The target is a bacterial toxin of the BrnT family, and the binder is a 123-residue nanobody. The site centres on a target strand running from His32 to Pro36, flanked by Phe28, Arg63 and a C-terminal stretch from His83 to Ser89. All structures here are computed, and so is every verdict on whether binding rises, falls or holds.

Target sequence: MRFEWDERKRLRNIDKHGLDFRDVFMLFEAPHVIVPSRHSGPEPRSLAIGAIEGRIVTTVFTRRGANRRIISLRSARDDERRHYLQLLS

Starting nanobody: QVQLQESGGGLVQAGGSLRVSCAASGRTLSTHGIAWFRQAPGKEREFLAAMMRKGKELYGDSVRGRFTISRDYAKNSVDLQLDGLRPEDTAVYYCAAVSNYARRISTDLVLYWGQGTQVTVSS

Here is the predicted structure of the unmutated complex.
């Protein structure tokens, strides 16, 4: 599984959320939940909810063939956290 | 009557890829979640991944970012793409039907099992 992103967006995400897209592989290599996003643009988005170094996080991404394009990476919202914790129970 | 048929198993070299498919009878894919498990010799069946209602995907601990679940609408199947295969991935891979509302998957929640397909990874 390969990842791609806009480099300026990666730097803004670090500034805003303290999370680096370079670490997103950790989420996908551990237990996680993927749900479709409600985004209605021409390219469907998905949410992946999992953990990076003990933090429960959510990444927004699109599928690009074998690649996943990372749009954002942030702390999970309460409902997203509950979905993740239910997977582990 | 629910019937599940796995296909796509076989022999592959380490580092290789396979796609295993679970074809389901009738409307099973619309009324049930479909999960993939595997069983290595001498081990218990372990959960890998599941396709649930509304396109929700669940991934277990053993996947390690190497396996991807998808629905193939043309074949009426739920497929598991197995990438970066290692000899320890050698197992019988089982398709299973579960409640469409399950939030976690374990063997005791399985309603129907497929027959299994053998995946063998050589060094």

Numbering is sequential along each chain, with no antibody scheme. At the start, the nanobody's CDR2 lies along the target strand, while its framework Gly65 makes a backbone hydrogen bond with target Phe28 and its CDR3 Arg103 touches target Gln86. Every replacement is made in the nanobody, on the best design so far, which I call the baseline.

The first step changes lysine 56 to isoleucine in CDR2. Seemingly, the variant's predicted affinity is far higher than the baseline's. Lys56 lies against target Val33, Val35 and His83 and hydrogen-bonds to the histidine. Ile56 keeps only the packing on Val35 and His83, and nanobody Arg103 now reaches His83 too. A compact hydrophobic group probably suits this partly nonpolar patch better than a flexible, charged one, even at the cost of a hydrogen bond. Ile56 is carried forward.

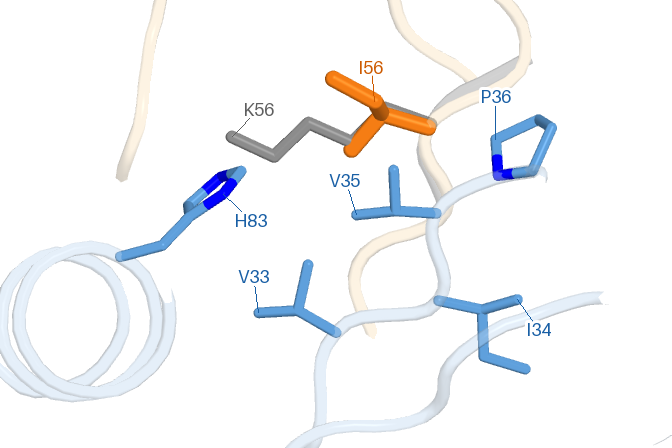
Lysine 56 to isoleucine, with the old side chain gray, the new one orange, and target Val33, Ile34, Val35, Pro36 and His83 blue. Here and below, any dashes link polar atoms that lie close in one sampled model; only those that persist from model to model count as bonds in the text.

Next, lysine 54 to asparagine, also in CDR2, versus the baseline: stronger predicted binding. Both residues only graze target Pro36, so the contacts don't explain the gain. A small, neutral, polar residue may simply sit more comfortably in this part of the loop. Asn54 joins the baseline.

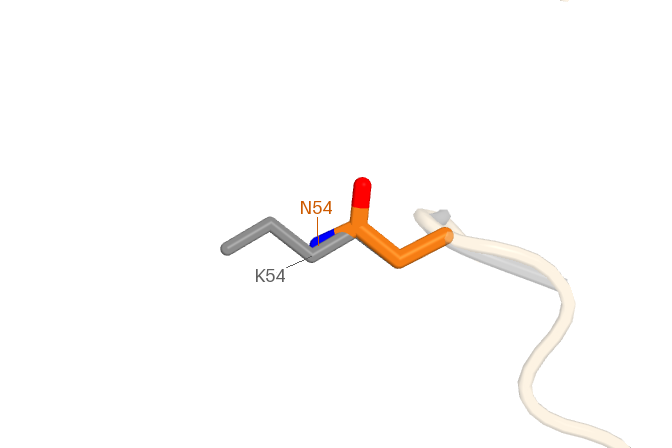
Lysine 54 to asparagine, with no target residue near enough to draw.

Tyrosine 59 to glycine in CDR2, together with arginine 103 to tyrosine in CDR3, is predicted to be highly unfavorable for binding. In the baseline, Tyr59 pairs its backbone with target His32 and rests against His32 and Ile34. Arg103 leans on target His83 and Gln86, hydrogen-bonding to the latter. The variant cannot be placed reliably on the target. Both ends of the interface change at once, so either replacement could be responsible.

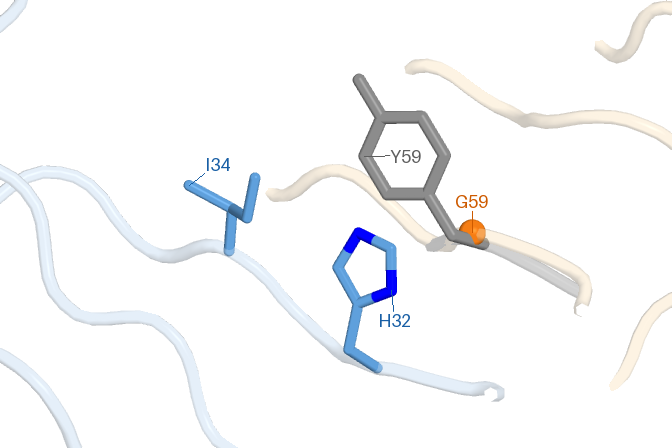
Tyrosine 59 to glycine, beside target His32 and Ile34.

Changing glycine 55 to arginine and tyrosine 59 to aspartate, both in CDR2, gives a much lower predicted affinity than the baseline's. Again no dependable binding mode emerges. Gly55 only brushes target Ile34 and Pro36, whereas Tyr59 covers His32 and Ile34. Trading that ring for a short carboxylate beside a hydrophobic residue looks costly, though the bulky arginine may contribute.

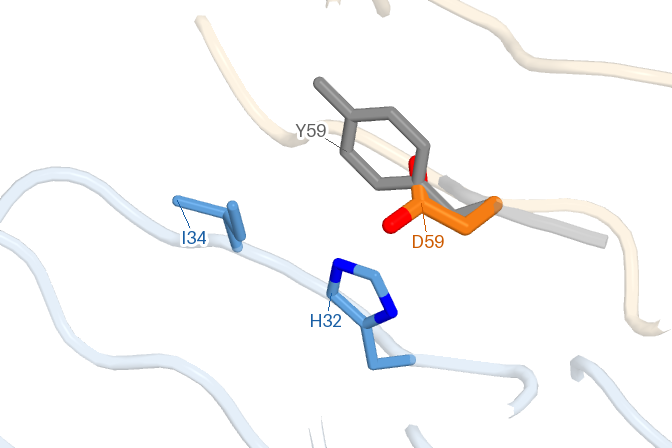
Tyrosine 59 to aspartate near target His32 and Ile34, with the variant laid onto the earlier design's pose.

Arginine 104 to asparagine in CDR3, against the baseline: weaker in the prediction. Either residue touches target Ser89. The visible difference is next door, where nanobody Arg103 loses its contact with target His83 and its hydrogen bond to Gln86. Position 104 may therefore influence how its neighbour is presented.

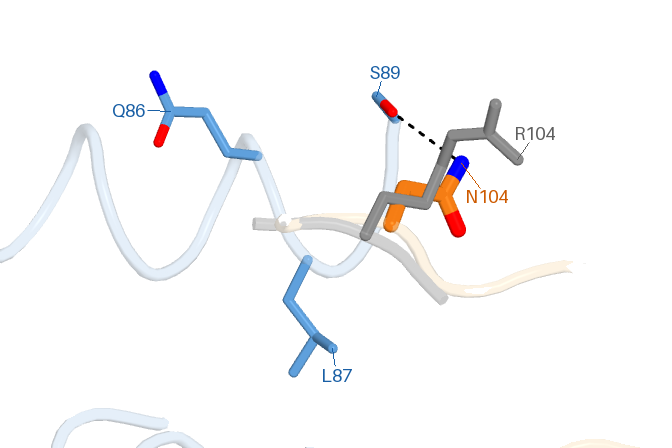
Arginine 104 to asparagine, with target Gln86, Leu87 and Ser89.

Glycine 55 to aspartate plus glutamate 57 to aspartate, in CDR2, is computed to be very unfavorable for binding. Baseline Glu57 pairs its backbone with target Ile34, packs against that residue and forms a salt bridge with target Arg63. The variant has no trustworthy placement. Aspartate keeps the charge but is one methylene shorter, so it may fall short of Arg63, although this step cannot separate the two replacements.

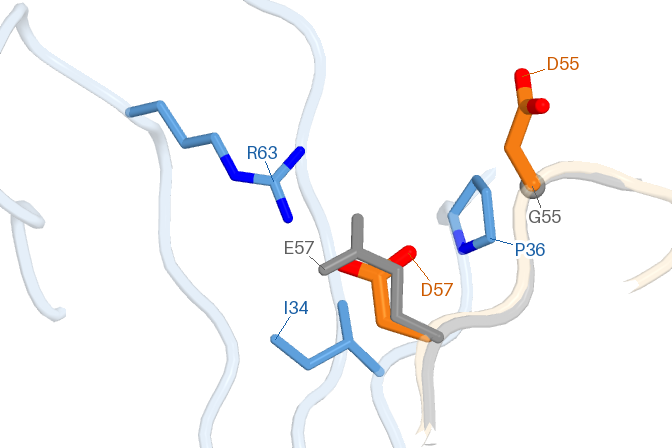
Glutamate 57 to aspartate and glycine 55 to aspartate near target Ile34, Pro36 and Arg63, laid onto the earlier design's pose.

With tyrosine 59 to lysine, the modelled affinity is far below the baseline's. The complex becomes too uncertain to read contacts from, and this time a single replacement accounts for it. Lysine presumably cannot reproduce the ring's broad contact with target His32 and Ile34, and its positive charge may be unwelcome near target Arg68.

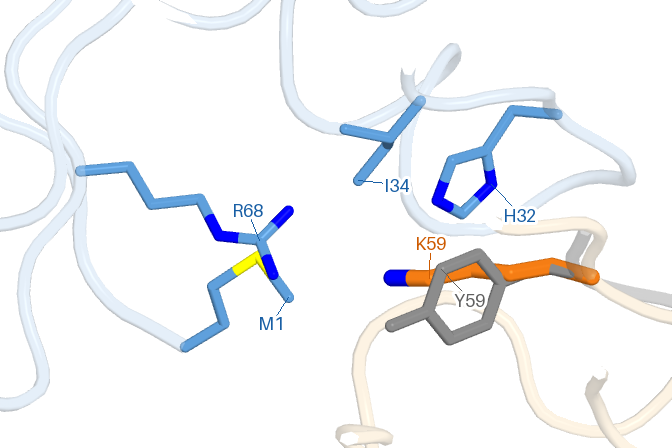
Tyrosine 59 to lysine among target Met1, His32, Ile34 and Arg68, laid onto the earlier design's pose.

Tyrosine 59 to phenylalanine with arginine 104 to lysine, compared with the baseline: much weaker predicted binding. Phe59 preserves the backbone bond to target His32 and the packing on His32 and Ile34. Lys104 still touches target Ser89 and adds a hydrogen bond to its backbone, while nanobody Arg103 loses its bond to Gln86. These small shifts hardly explain so large a drop. The missing tyrosine hydroxyl could matter, as could the disturbance in CDR3.

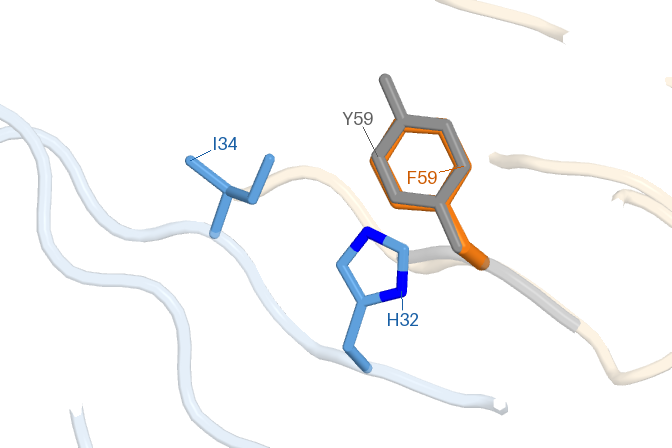
Tyrosine 59 to phenylalanine, next to target His32 and Ile34.

Leucine 58 to valine, in CDR2, is expected to be unfavorable for binding. Leu58 sits against target Val33, and Val58 touches Leu87 and Leu88 as well. However, nanobody Arg103 lets go of target His83 and Gln86, hydrogen bond included. My reading is that the shorter side chain changes how the target's C-terminal helix settles against the nanobody, gaining local contacts at the expense of more useful ones.

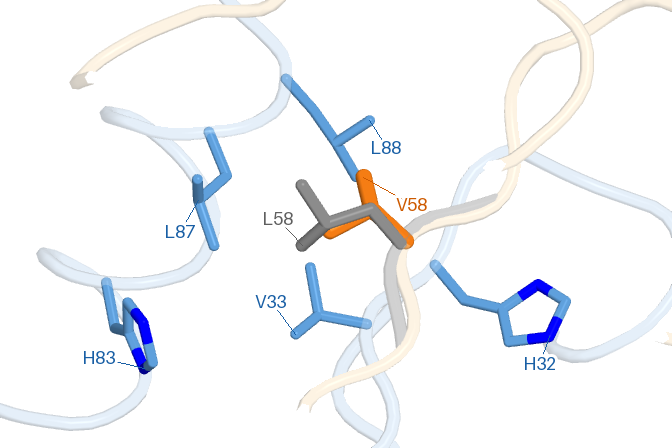
Leucine 58 to valine, with target His32, Val33, His83, Leu87 and Leu88.

For asparagine 54 to isoleucine combined with tyrosine 59 to serine, predicted affinity is far lower than for the baseline. No convincing arrangement on the target is found. Asn54 makes only glancing contact with target Pro36, so the likelier cause is serine being too small to cover His32 and Ile34. An effect from Ile54 can't be excluded.

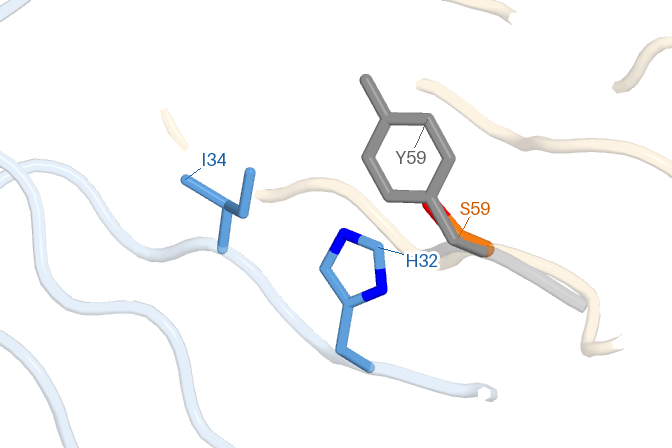
Tyrosine 59 to serine by target His32 and Ile34, laid onto the earlier design's pose.

Isoleucine 56 to histidine versus the baseline: weaker computed binding. His56 touches the same target residues, Val35 and His83, so the difference probably lies in the quality of the fit. Like the original lysine, histidine is more polar than isoleucine, which supports the idea that this spot prefers an aliphatic group.

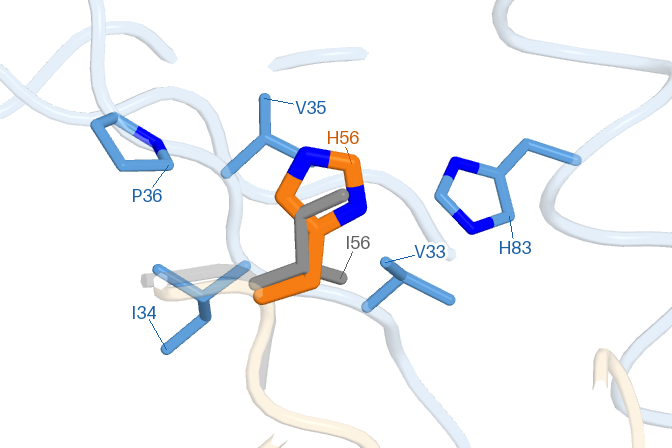
Isoleucine 56 to histidine, with target Val33, Ile34, Val35, Pro36 and His83.

Glycine 55 to aspartate in CDR2, paired with tyrosine 101 to arginine in CDR3, is predicted to be favorable for binding. Asp55 skims target Ile34 and Pro36 just as glycine does, and neither residue at 101 holds a lasting contact with the target. Elsewhere, nanobody Leu58 gains packing on target Leu87. The benefit may be indirect, and neither replacement can claim it alone. Both enter the baseline. Since Asp55 is tolerated here, suspicion for the earlier double-aspartate result shifts toward Asp57.

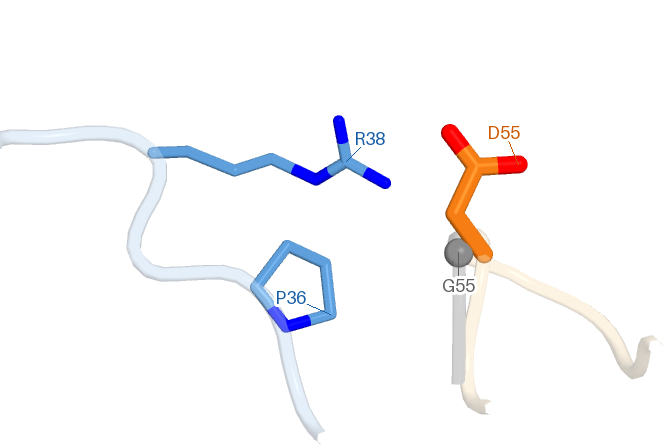
Glycine 55 to aspartate, near target Pro36 and Arg38.

After changing asparagine 54 to phenylalanine, predicted affinity is lower than the new baseline's. Asn54 now lightly touches target Pro36 and Arg38, while Phe54 grazes only Pro36, and nanobody Leu58 loses its contact with Leu87. The large ring apparently finds nothing to bury itself against and may nudge the loop out of position.

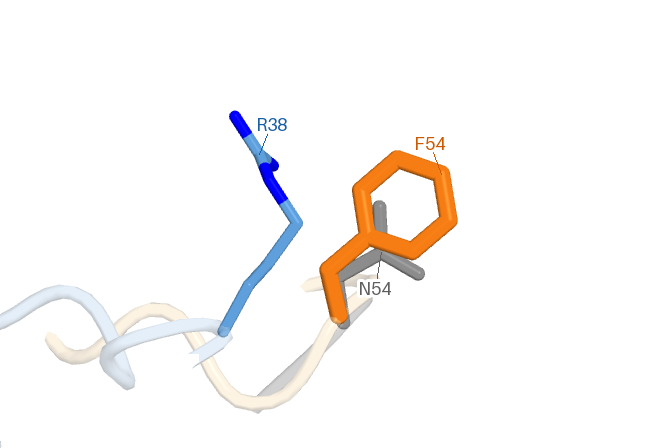
Asparagine 54 to phenylalanine, beside target Arg38.

Isoleucine 56 to methionine with glutamate 57 to methionine, relative to the baseline: far weaker in the model. Met56 touches target Val33 in place of Val35 and His83. Met57 keeps the backbone bond and packing with Ile34 but cannot form the salt bridge to Arg63. Nanobody Arg103 also loses its packing on target His83, its hydrogen bond to Gln86 and a backbone bond to Leu87 that the baseline has by now. With so much lost together, the blame can't be divided.

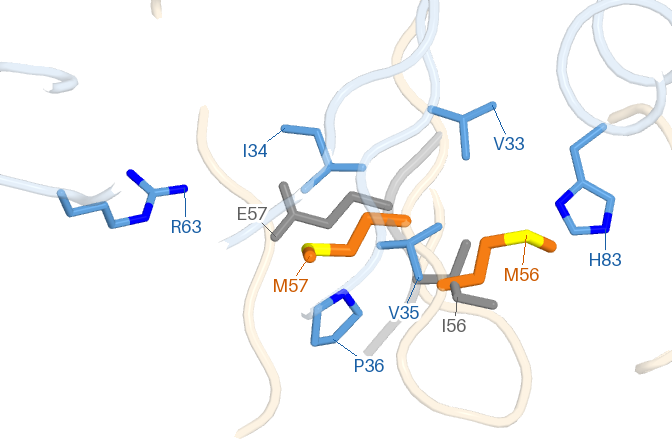
Isoleucine 56 and glutamate 57 to methionine, with target Val33, Ile34, Val35, Pro36, Arg63 and His83.

Arginine 104 to histidine is predicted to be roughly neutral for binding. Arg104 lies against target Leu87 and Ser89, and His104 retains only Ser89. Unlike the asparagine and lysine variants, this one leaves nanobody Arg103's contacts intact, which may be why it is tolerated. The baseline keeps arginine.

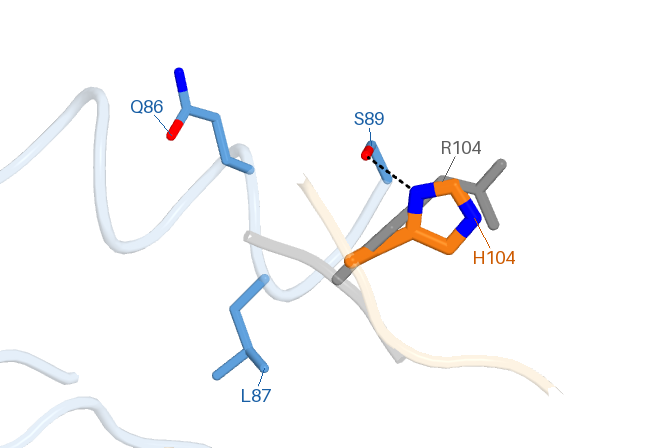
Arginine 104 to histidine, with target Gln86, Leu87 and Ser89.

With tyrosine 59 to leucine and arginine 103 to tyrosine, modelled affinity is much lower than the baseline's. Leu59 keeps the backbone bond to target His32 and still touches His32 and Ile34. Tyr103 keeps the packing on target His83 and Gln86 and the backbone bond to Leu87, but lacks the hydrogen bond to Gln86. That loss and leucine's smaller surface could both contribute.

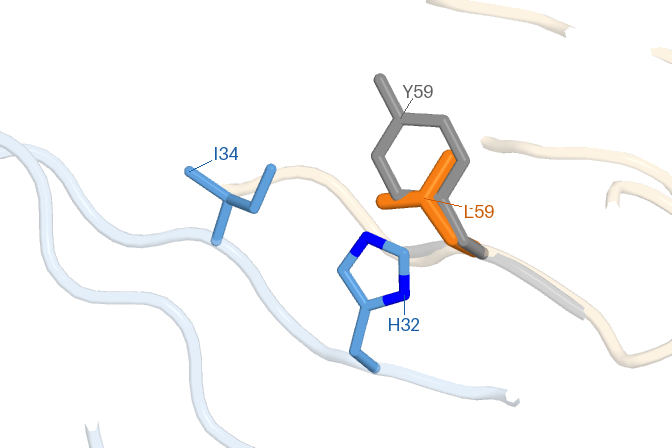
Tyrosine 59 to leucine, against target His32 and Ile34.

The best design overall carries Asn54, Asp55, Ile56 and Arg101. It is predicted to bind far more strongly than the starting nanobody, with a confidently modelled interface.

Final nanobody: QVQLQESGGGLVQAGGSLRVSCAASGRTLSTHGIAWFRQAPGKEREFLAAMMRNDIELYGDSVRGRFTISRDYAKNSVDLQLDGLRPEDTAVYYCAAVSNRARRISTDLVLYWGQGTQVTVSS

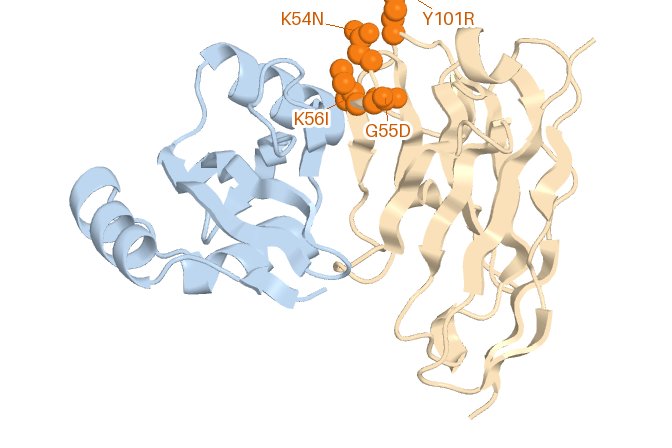
The whole final complex, target pale blue and nanobody pale orange, with side chains that differ from the start as orange spheres.

For this target, the predictions favor a CDR2 whose backbone pairs with target His32 and Ile34 through nanobody positions 59 and 57. Along that segment they favor isoleucine at 56 against target Val35 and His83, glutamate at 57 reaching Arg63, leucine at 58 against Val33 and Leu87, and tyrosine at 59 over His32 and Ile34. Framework Asp61 and Gly65 extend the interface to target Pro31 and Phe28. In CDR3, they favor Arg103 holding target His83, Gln86 and Leu87, with arginine or histidine at 104. At the margin, asparagine suits position 54, and Asp55 and Arg101 are supported only as a pair.

The predictions argue most consistently against replacing Tyr59: every variant without it fares far worse, though only lysine is tested alone. They also discourage lysine or histidine at 56, lysine or phenylalanine at 54, shortening Leu58 and, from paired replacements only, shortening or neutralizing Glu57. Finally, avoid changes that loosen Arg103's hold on target Gln86, since that loss accompanies weaker predicted binding even when new contacts appear elsewhere.